# Shaping a minibinder against ribosomal protein uL22

The target is uL22, a protein of the large ribosomal subunit, from the Microgenomates group. The sequence used here may cover only one domain.

Target sequence: MTEITAYSKYIRISPKKVRLVAETIAGLSPIAALQQLAFLKKGAAQLVAETLKSAIANAENNLKIKKEDLKIKTIEIGEGPRLKRWRAVARGAAHPYKRRTSHIKVILEEIEKGKEKTRGSESKS

Starting binder, 68 residues: GEEDETEEDLEEMRAILRALMMAIVLEAKNPRKSYLLYLRYLKELARAKSFREMEDILRRWRAAVAAQ

In silico complex, binder last:
Amino acid sequence: MTEITAYSKYIRISPKKVRLVAETIAGLSPIAALQQLAFLKKGAAQLVAETLKSAIANAENNLKIKKEDLKIKTIEIGEGPRLKRWRAVARGAAHPYKRRTSHIKVILEEIEKGKEKTRGSESKS
Amino acid sequence: GEEDETEEDLEEMRAILRALMMAIVLEAKNPRKSYLLYLRYLKELARAKSFREMEDILRRWRAAVAAQ
């Protein structure tokens, strides 16, 4: 029902690398995914972890949803602009290349607990 | 082409995916069966020579795990 999002734009890692990580963690709970990604601390994993952490924080802080009650709905990977860069080659020469960038959008949703009802807070309509 | 798929990039991605796939096994409804699937798909991942191949392997892996 409620979607929680977080964004990271203009990430200086190619969409192919980010997409592989994102597609893999979509099968994990947000907590498990964050733990594993944060532990790896490498390239695409780190960037996805930061975006996922922000989405979890948004859910907890803004909507008061416990992180245990979240699931990953989807992670959308967009292609960002290609940045012209210069690479030093032999003997101090430089040659141009393009660095790909990505946009990461993490979308979480609340897990439906089914019959979860708070008894006793209010018994009226 | 113009894609950065050096051996170093491929090995880095394999290490990342190996760890993430194990995390999925630990959350699976049937961890024992999922672990056997994991071992099979790790062999395919070790032979992958591009990110495209890895993507195909992961899609089959996720579908197999979800089918449990």
């Amino acid at each position: 029902m409620t979607e929680i999002t977080a964004y990271s734009k203009y990430i200086r890692i190619s969409p192919k690398k980010v997409r592989l990580v994102a597609e893999t963690i979509a099968g994990l709970s947000p907590i498990a995914a964050l733990q594993q990604l944060a532990f790896l601390k490498k390239g695409a994993a780190q960037l996805v972890a930061e975006t996922l952490k922000s989405a979890i924080a948004n859910a907890e802080n803004n909507l008061k949803i416990k992180k245990e009650d979240l699931k990953i709905k989807t992670i959308e990977i967009g292609e960002g602009p290609r940045l012209k860069r210069w690479r030093a080659v032999a003997r101090g020469a430089a040659h141009p290349y393009k660095r790909r960038t990505s946009h990461i959008k993490v979308i979480l949703e609340e897990i439906e607990k089914g019959k979860e009802k708070t008894r006793g807070s209010e018994s009226k309509s | 082409g113009e894609e950065d798929e050096t051996e170093e990039d491929l090995e880095e991605m394999r290490a990342i995916l190996r760890a993430l796939m194990m995390a999925i096994v630990l959350e699976a409804k049937n961890p024992r069966k999922s672990y056997l699937l994991y071992l099979r798909y790790l062999k395919e991942l070790a032979r992958a020579k591009s990110f495209r191949e890895m993507e195909d392997i992961l899609r089959r892996w996720r579908a197999a795990v979800a089918a449990q």

The site runs along the target's helical residues K16 to I25, through a loop bearing L28 and S29, and across a further stretch from A32 to A45. The binder meets it mainly with helices 1 and 3.

Structures and outcomes alike are computed rather than measured, with each effect drawn from comparing predicted interfaces. Every round starts from the best design so far and is judged against it. Target residues are always marked as such; all others belong to the binder.

## Helix 1 and the target's central loop

### Round 1

Problem: A colleague thinks that E12F, L17M and L58N together weaken binding. Does the prediction agree?

Solution: Yes, predicted binding is far weaker. Originally E12 rests against target K42, L17 against target T24, and L58 grazes target L20 and T24. The variant cannot be placed reliably, so its contacts cannot show which replacement is responsible.

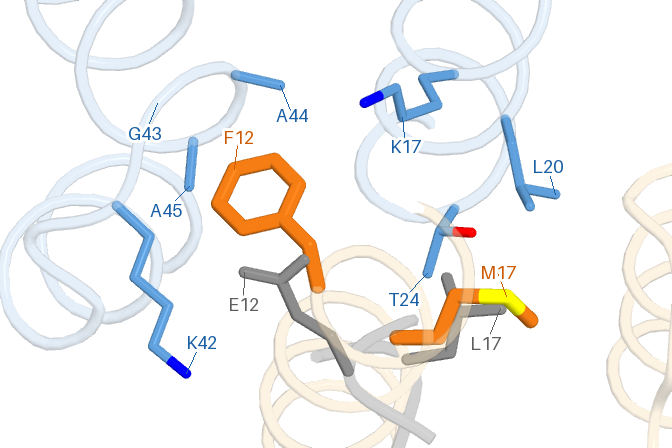
E12F and L17M near target K17, T24 and K42, with old side chains gray, new ones orange and target residues blue. Dashes in these pictures mark polar contacts in a single prediction; the text goes by what most predictions agree on, which may be fewer bonds.

### Round 2

Problem: After E27M and L58S, does the binder hold the target more or less avidly?

Solution: Less avidly, the model suggests. E27 hydrogen-bonds to target S29 and its backbone, whereas methionine only brushes target L28. S58 gains a hydrogen bond to target T24, which may be too little compensation.

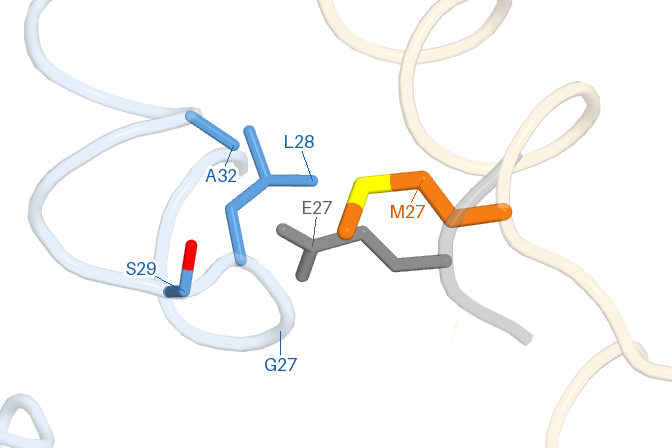
E27M beside target L28, S29 and A32.

### Round 3

Problem: Do A23T, E27Y and R59H leave affinity intact?

Solution: No, predicted affinity drops. T23 and H59 add hydrogen bonds to target Q36 and E23, respectively. Y27, however, leaves target S29 to lean on target A32. Again, new bonds elsewhere do not seem to replace those at the loop.

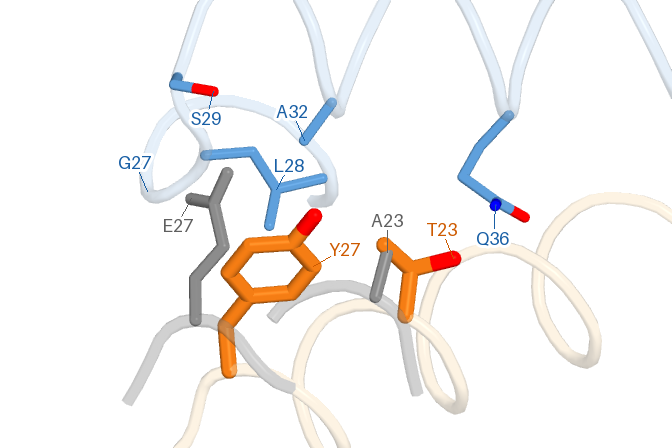
E27Y and A23T near target L28, S29, A32 and Q36.

### Round 4

Problem: Is combining A23V with E55R deleterious to binding?

Solution: No, it is predicted to be advantageous, and both replacements are carried forward. Valine keeps alanine's contacts with target L28 and Q36 and also reaches target A32. E55 sat close to the like-charged target E23; arginine removes that repulsion and lies against target L20 and E23. Fuller packing and better-matched charge could both contribute.

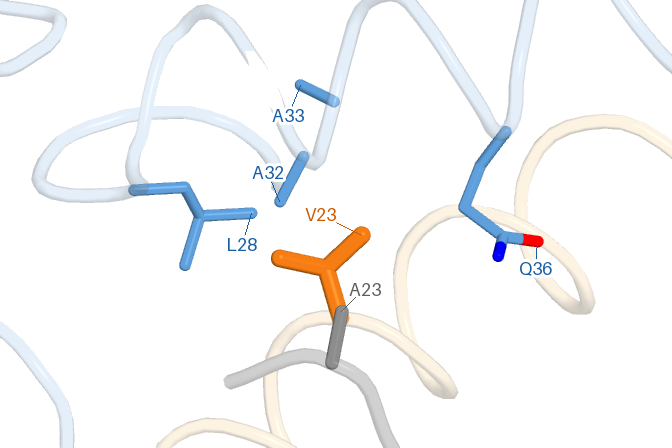
A23V among target L28, A32, A33 and Q36.

### Round 5

Problem: How would you describe the impact of I24V, L26V and E27R?

Solution: Strongly negative in the model. The shorter V24 loses target L28, R27 gives up the backbone bond to target S29, and the binder shifts. Position 26 has no stable target contact either way. Loosening two holds on one loop plausibly explains the loss.

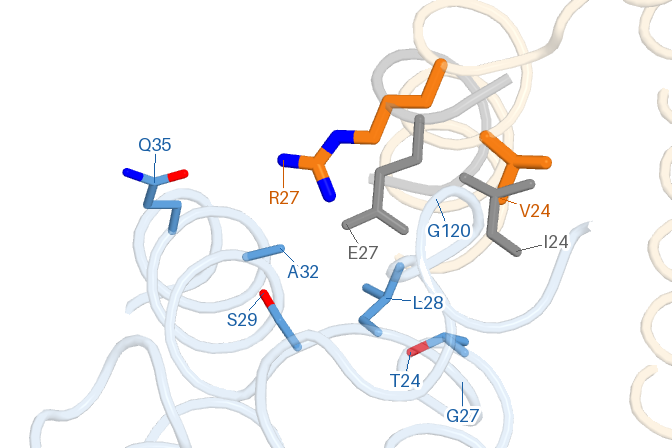
E27R and I24V near target T24, L28, S29 and A32.

## Helix 3 and the helix 1 residues alongside

### Round 6

Problem: Is the E27N, R55F, L58F variant worth synthesizing for tighter binding?

Solution: No, it is expected to bind far worse, and no dependable pose emerges. It alters the partner of target S29, removes the positive charge beside target E23 and puts a ring against target T24. Any of these could be costly.

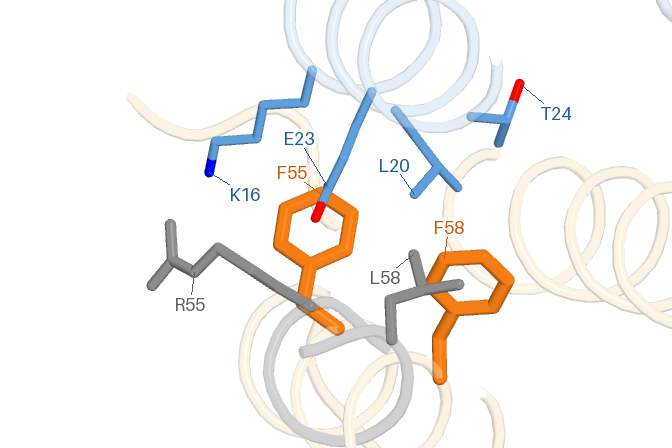
R55F and L58F near target L20, E23 and T24.

### Round 7

Problem: Is a colleague right to suspect that A19T with A28N binds more poorly?

Solution: Yes, according to the prediction. Threonine touches target Q36 and L40 just as alanine does, and position 28 stays clear of the target. Farther away, E12 loses its salt bridge to target K17 and its backbone bond to target A44. The local contacts do not explain why.

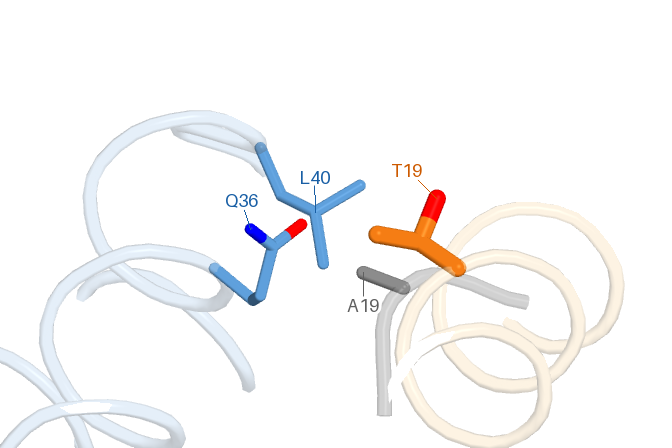
A19T beside target Q36 and L40.

### Round 8

Problem: With I24L and L58I, is binding more or less avid?

Solution: More avid in the model, so both replacements stay. Position 24 still meets target L28 and position 58 target T24, while R62 gains a hydrogen bond to the backbone of target A26. Leucine and isoleucine differ only in branching, so a subtle improvement in fit is the likely reason.

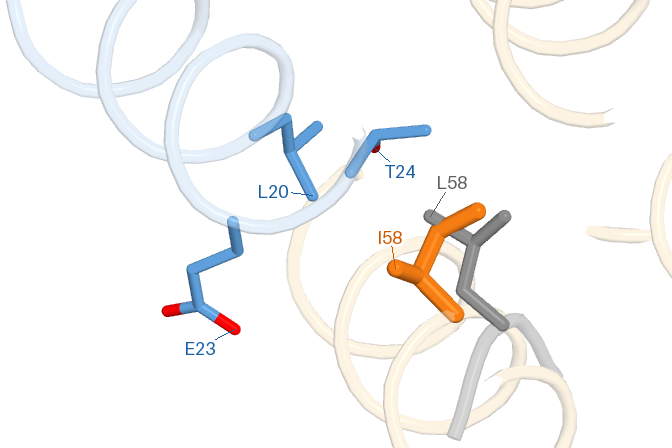
L58I near target L20, E23 and T24.

### Round 9

Problem: Does affinity survive D9Y and F51Y?

Solution: No, computed affinity falls steeply. Y9 still touches target K17 but cannot form aspartate's salt bridge. Y51 keeps target K16 and L20 but loses target K17. Both replacements change the hold on one lysine, and this round cannot separate them.

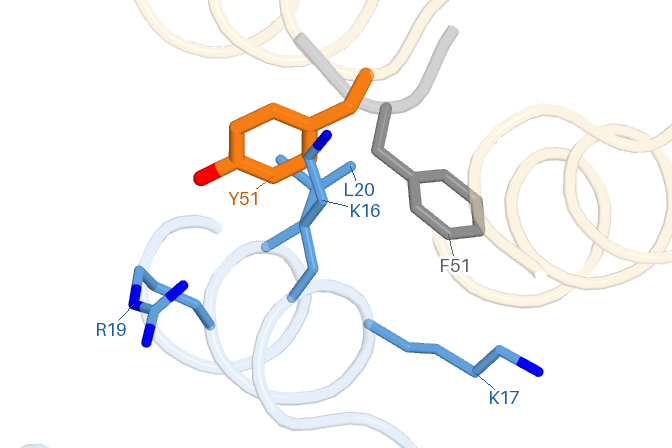
F51Y near target K16, K17, R19 and L20.

## The hydrophobic middle and its flanks

### Round 10

Problem: Are A19L, L20E and R59H harmful together?

Solution: Yes, predicted binding suffers severely, with no credible pose. The binder's L20 nestles among target V21, T24, I25, A33 and L37, a largely nonpolar patch where a charge should be costly. The variant also enlarges the side chain facing target L40 and removes R59, which forms a salt bridge with target E23.

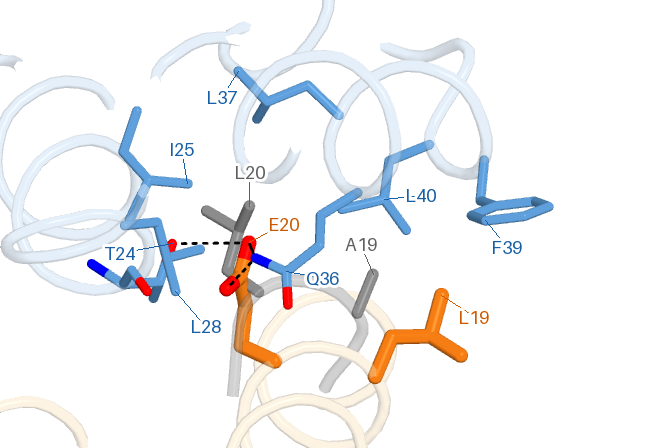
L20E and A19L near target I25, L37 and L40.

### Round 11

Problem: What impact would you expect from L24F with M54G?

Solution: A strongly negative one is predicted, and the binder's placement becomes uncertain. Phenylalanine may crowd target L28, where leucine fits. Glycine removes the side chain covering target L20 and may also destabilize helix 3.

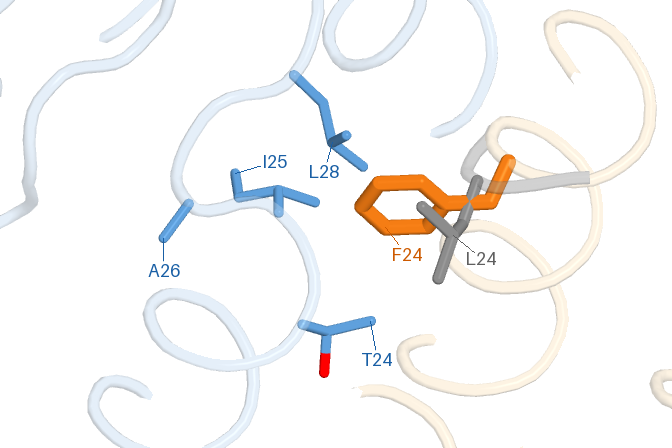
L24F near target T24, I25 and L28, with the variant laid onto the earlier design's pose.

### Round 12

Problem: Would D4S with F51Y be worth making for a tighter grip?

Solution: No, modelled binding is much weaker. S4 loses aspartate's contact with target S14, Y51 again lets go of target K17, and E27 loses its bond to target S29. Two large losses now share F51Y, suggesting that the added hydroxyl fits poorly, though it is never tested alone.

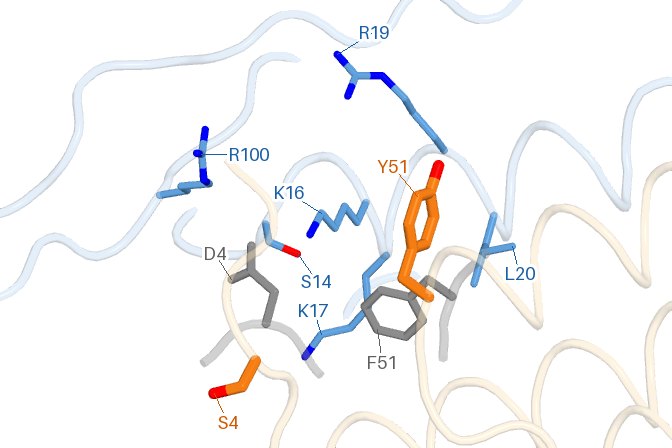
F51Y and D4S near target S14, K16, K17 and L20.

### Round 13

Problem: A colleague expects E3Y with I58Y to bind more poorly. Is that borne out?

Solution: Yes, by a wide predicted margin. Beforehand, E3 touches target Y97 and I58 sits on target T24; afterwards, no pose is trustworthy. As in round 6, a ring at position 58 may be too bulky, although other replacements accompany it both times.

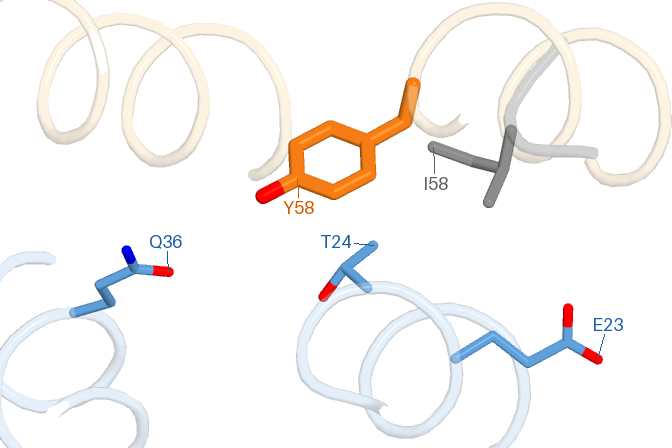
I58Y near target E23, T24 and Q36.

### Round 14

Problem: Do E3D, L20I and R62E make binding more or less avid?

Solution: Less avid, as computed. D3 trades contact with target Y97 for a salt bridge to target R100, but I20 no longer reaches target V21 or A33. R62 hydrogen-bonds to the backbone of target E23, T24 and A26. Glutamate cannot donate such bonds to carbonyls, which probably contributes.

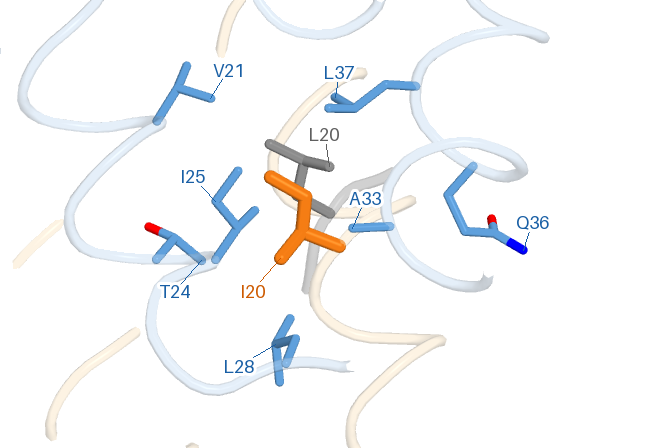
L20I among target V21, T24, I25, A33 and L37.

## The rim of the interface

### Round 15

Problem: Is affinity preserved with A19P and F51I?

Solution: Yes, predicted affinity is about the same, and the pair is not adopted. P19 keeps target L40 and adds target Q36. I51 retains phenylalanine's contacts with target K16, K17 and L20, so this position seems to need a nonpolar side chain but not necessarily a ring.

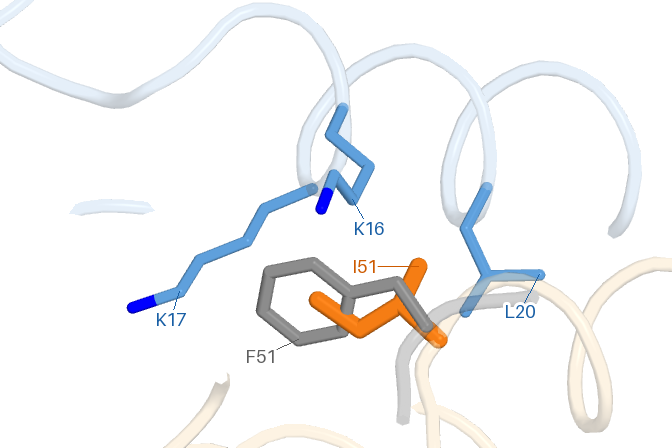
F51I against target K16, K17 and L20.

### Round 16

Problem: Is the combination of A15T, A19P and R62K deleterious?

Solution: No, it is modelled as beneficial, and all three are carried forward. A15 only grazes target L40, whereas threonine settles against target K42, as I16 now does too. P19 stays on target L40. K62 remains a positive donor, keeping backbone bonds to target E23 and A26 while losing the one to target T24. Extra packing around target K42 may help, but no replacement is isolated.

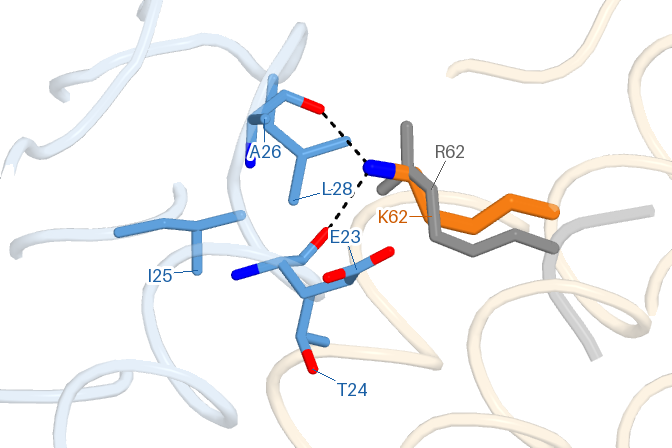
R62K near target E23, T24 and A26.

### Round 17

Problem: How do V23K, L24I and I58L affect binding?

Solution: Very unfavorably, in the prediction. K23 adds contact with target Q36 but brings a charge beside the nonpolar target L28 and A32. The other two undo round 8: I24 touches target T24 and L28, while L58 loosens from target E23 and T24. Backbone bonds to target S29 and A26 also vanish, suggesting poorer seating on the loop.

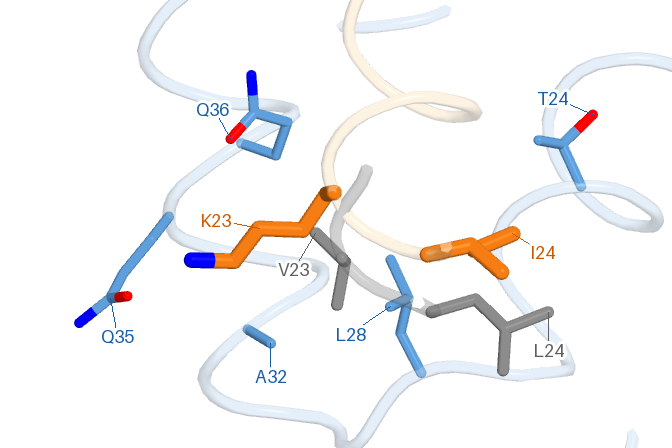
V23K and L24I near target T24, L28, A32 and Q36.

### Round 18

Problem: If tighter binding is the goal, is E2Q with D9W worth synthesizing?

Solution: Probably not; predicted binding looks unchanged, and neither is kept. Q2 loses glutamate's contact with target K16. W9 gives up the salt bridge to target K17 but spreads across target K16, K17 and L20, perhaps compensating. That bridge therefore seems dispensable, which adds to the suspicion of F51Y in round 9.

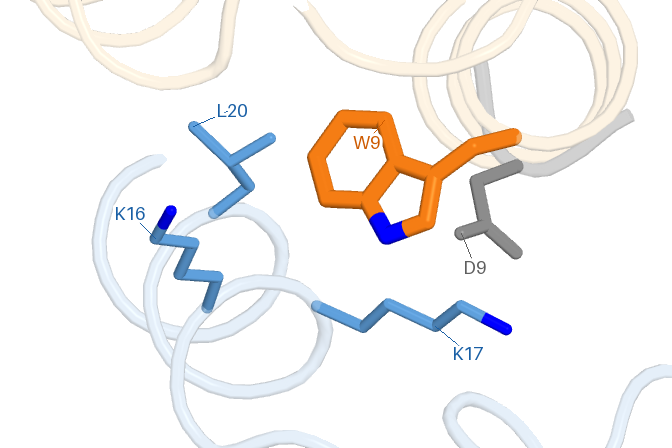
D9W against target K16, K17 and L20.

## The whole interface

The best design overall comes from round 16 and carries A15T, A19P, A23V, I24L, E55R, L58I and R62K. Its interface is confidently modelled, and it is predicted to bind far better than the start.

Final binder: GEEDETEEDLEEMRTILRPLMMVLVLEAKNPRKSYLLYLRYLKELARAKSFREMRDIIRRWKAAVAAQ

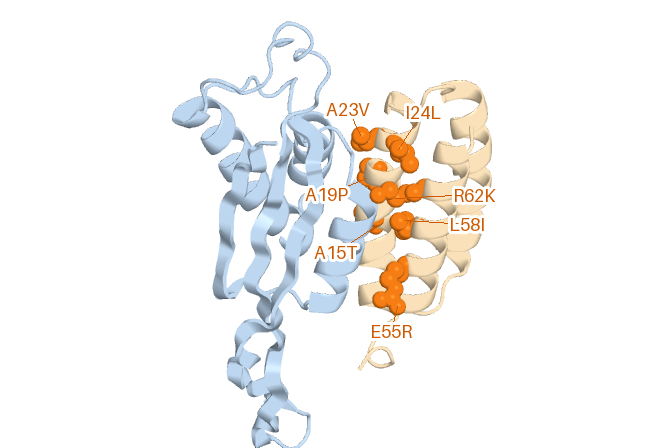
The final complex, with the target pale blue, the binder pale orange and side chains that differ from the start as orange spheres.

What does this target want? Since replacements always come in groups, the preferences at single positions remain inferences.

The predictions favor a hydrophobic middle of modestly sized side chains. On helix 1, I16 covers target L40 and A45, L20 meets target I25 and L37, and V23 and L24 cover target L28. On helix 3, M54 and a nonpolar residue at 51, phenylalanine or isoleucine, cover target L20, while I58 fits against target T24.

Around that middle, they favor E27 bonding to target S29, a positive donor at 62 for the target's backbone, and arginines at 55 and 59 near target E23. T15 and P19 suit the edge by target K42 and L40. D9 and E12 pair with target K17, though tryptophan appears tolerable at 9.

They argue against charges at 20 or 23, rings at 24 or 58, tyrosine at 51, glycine at 54, acids at 55 or 62, and replacing E27.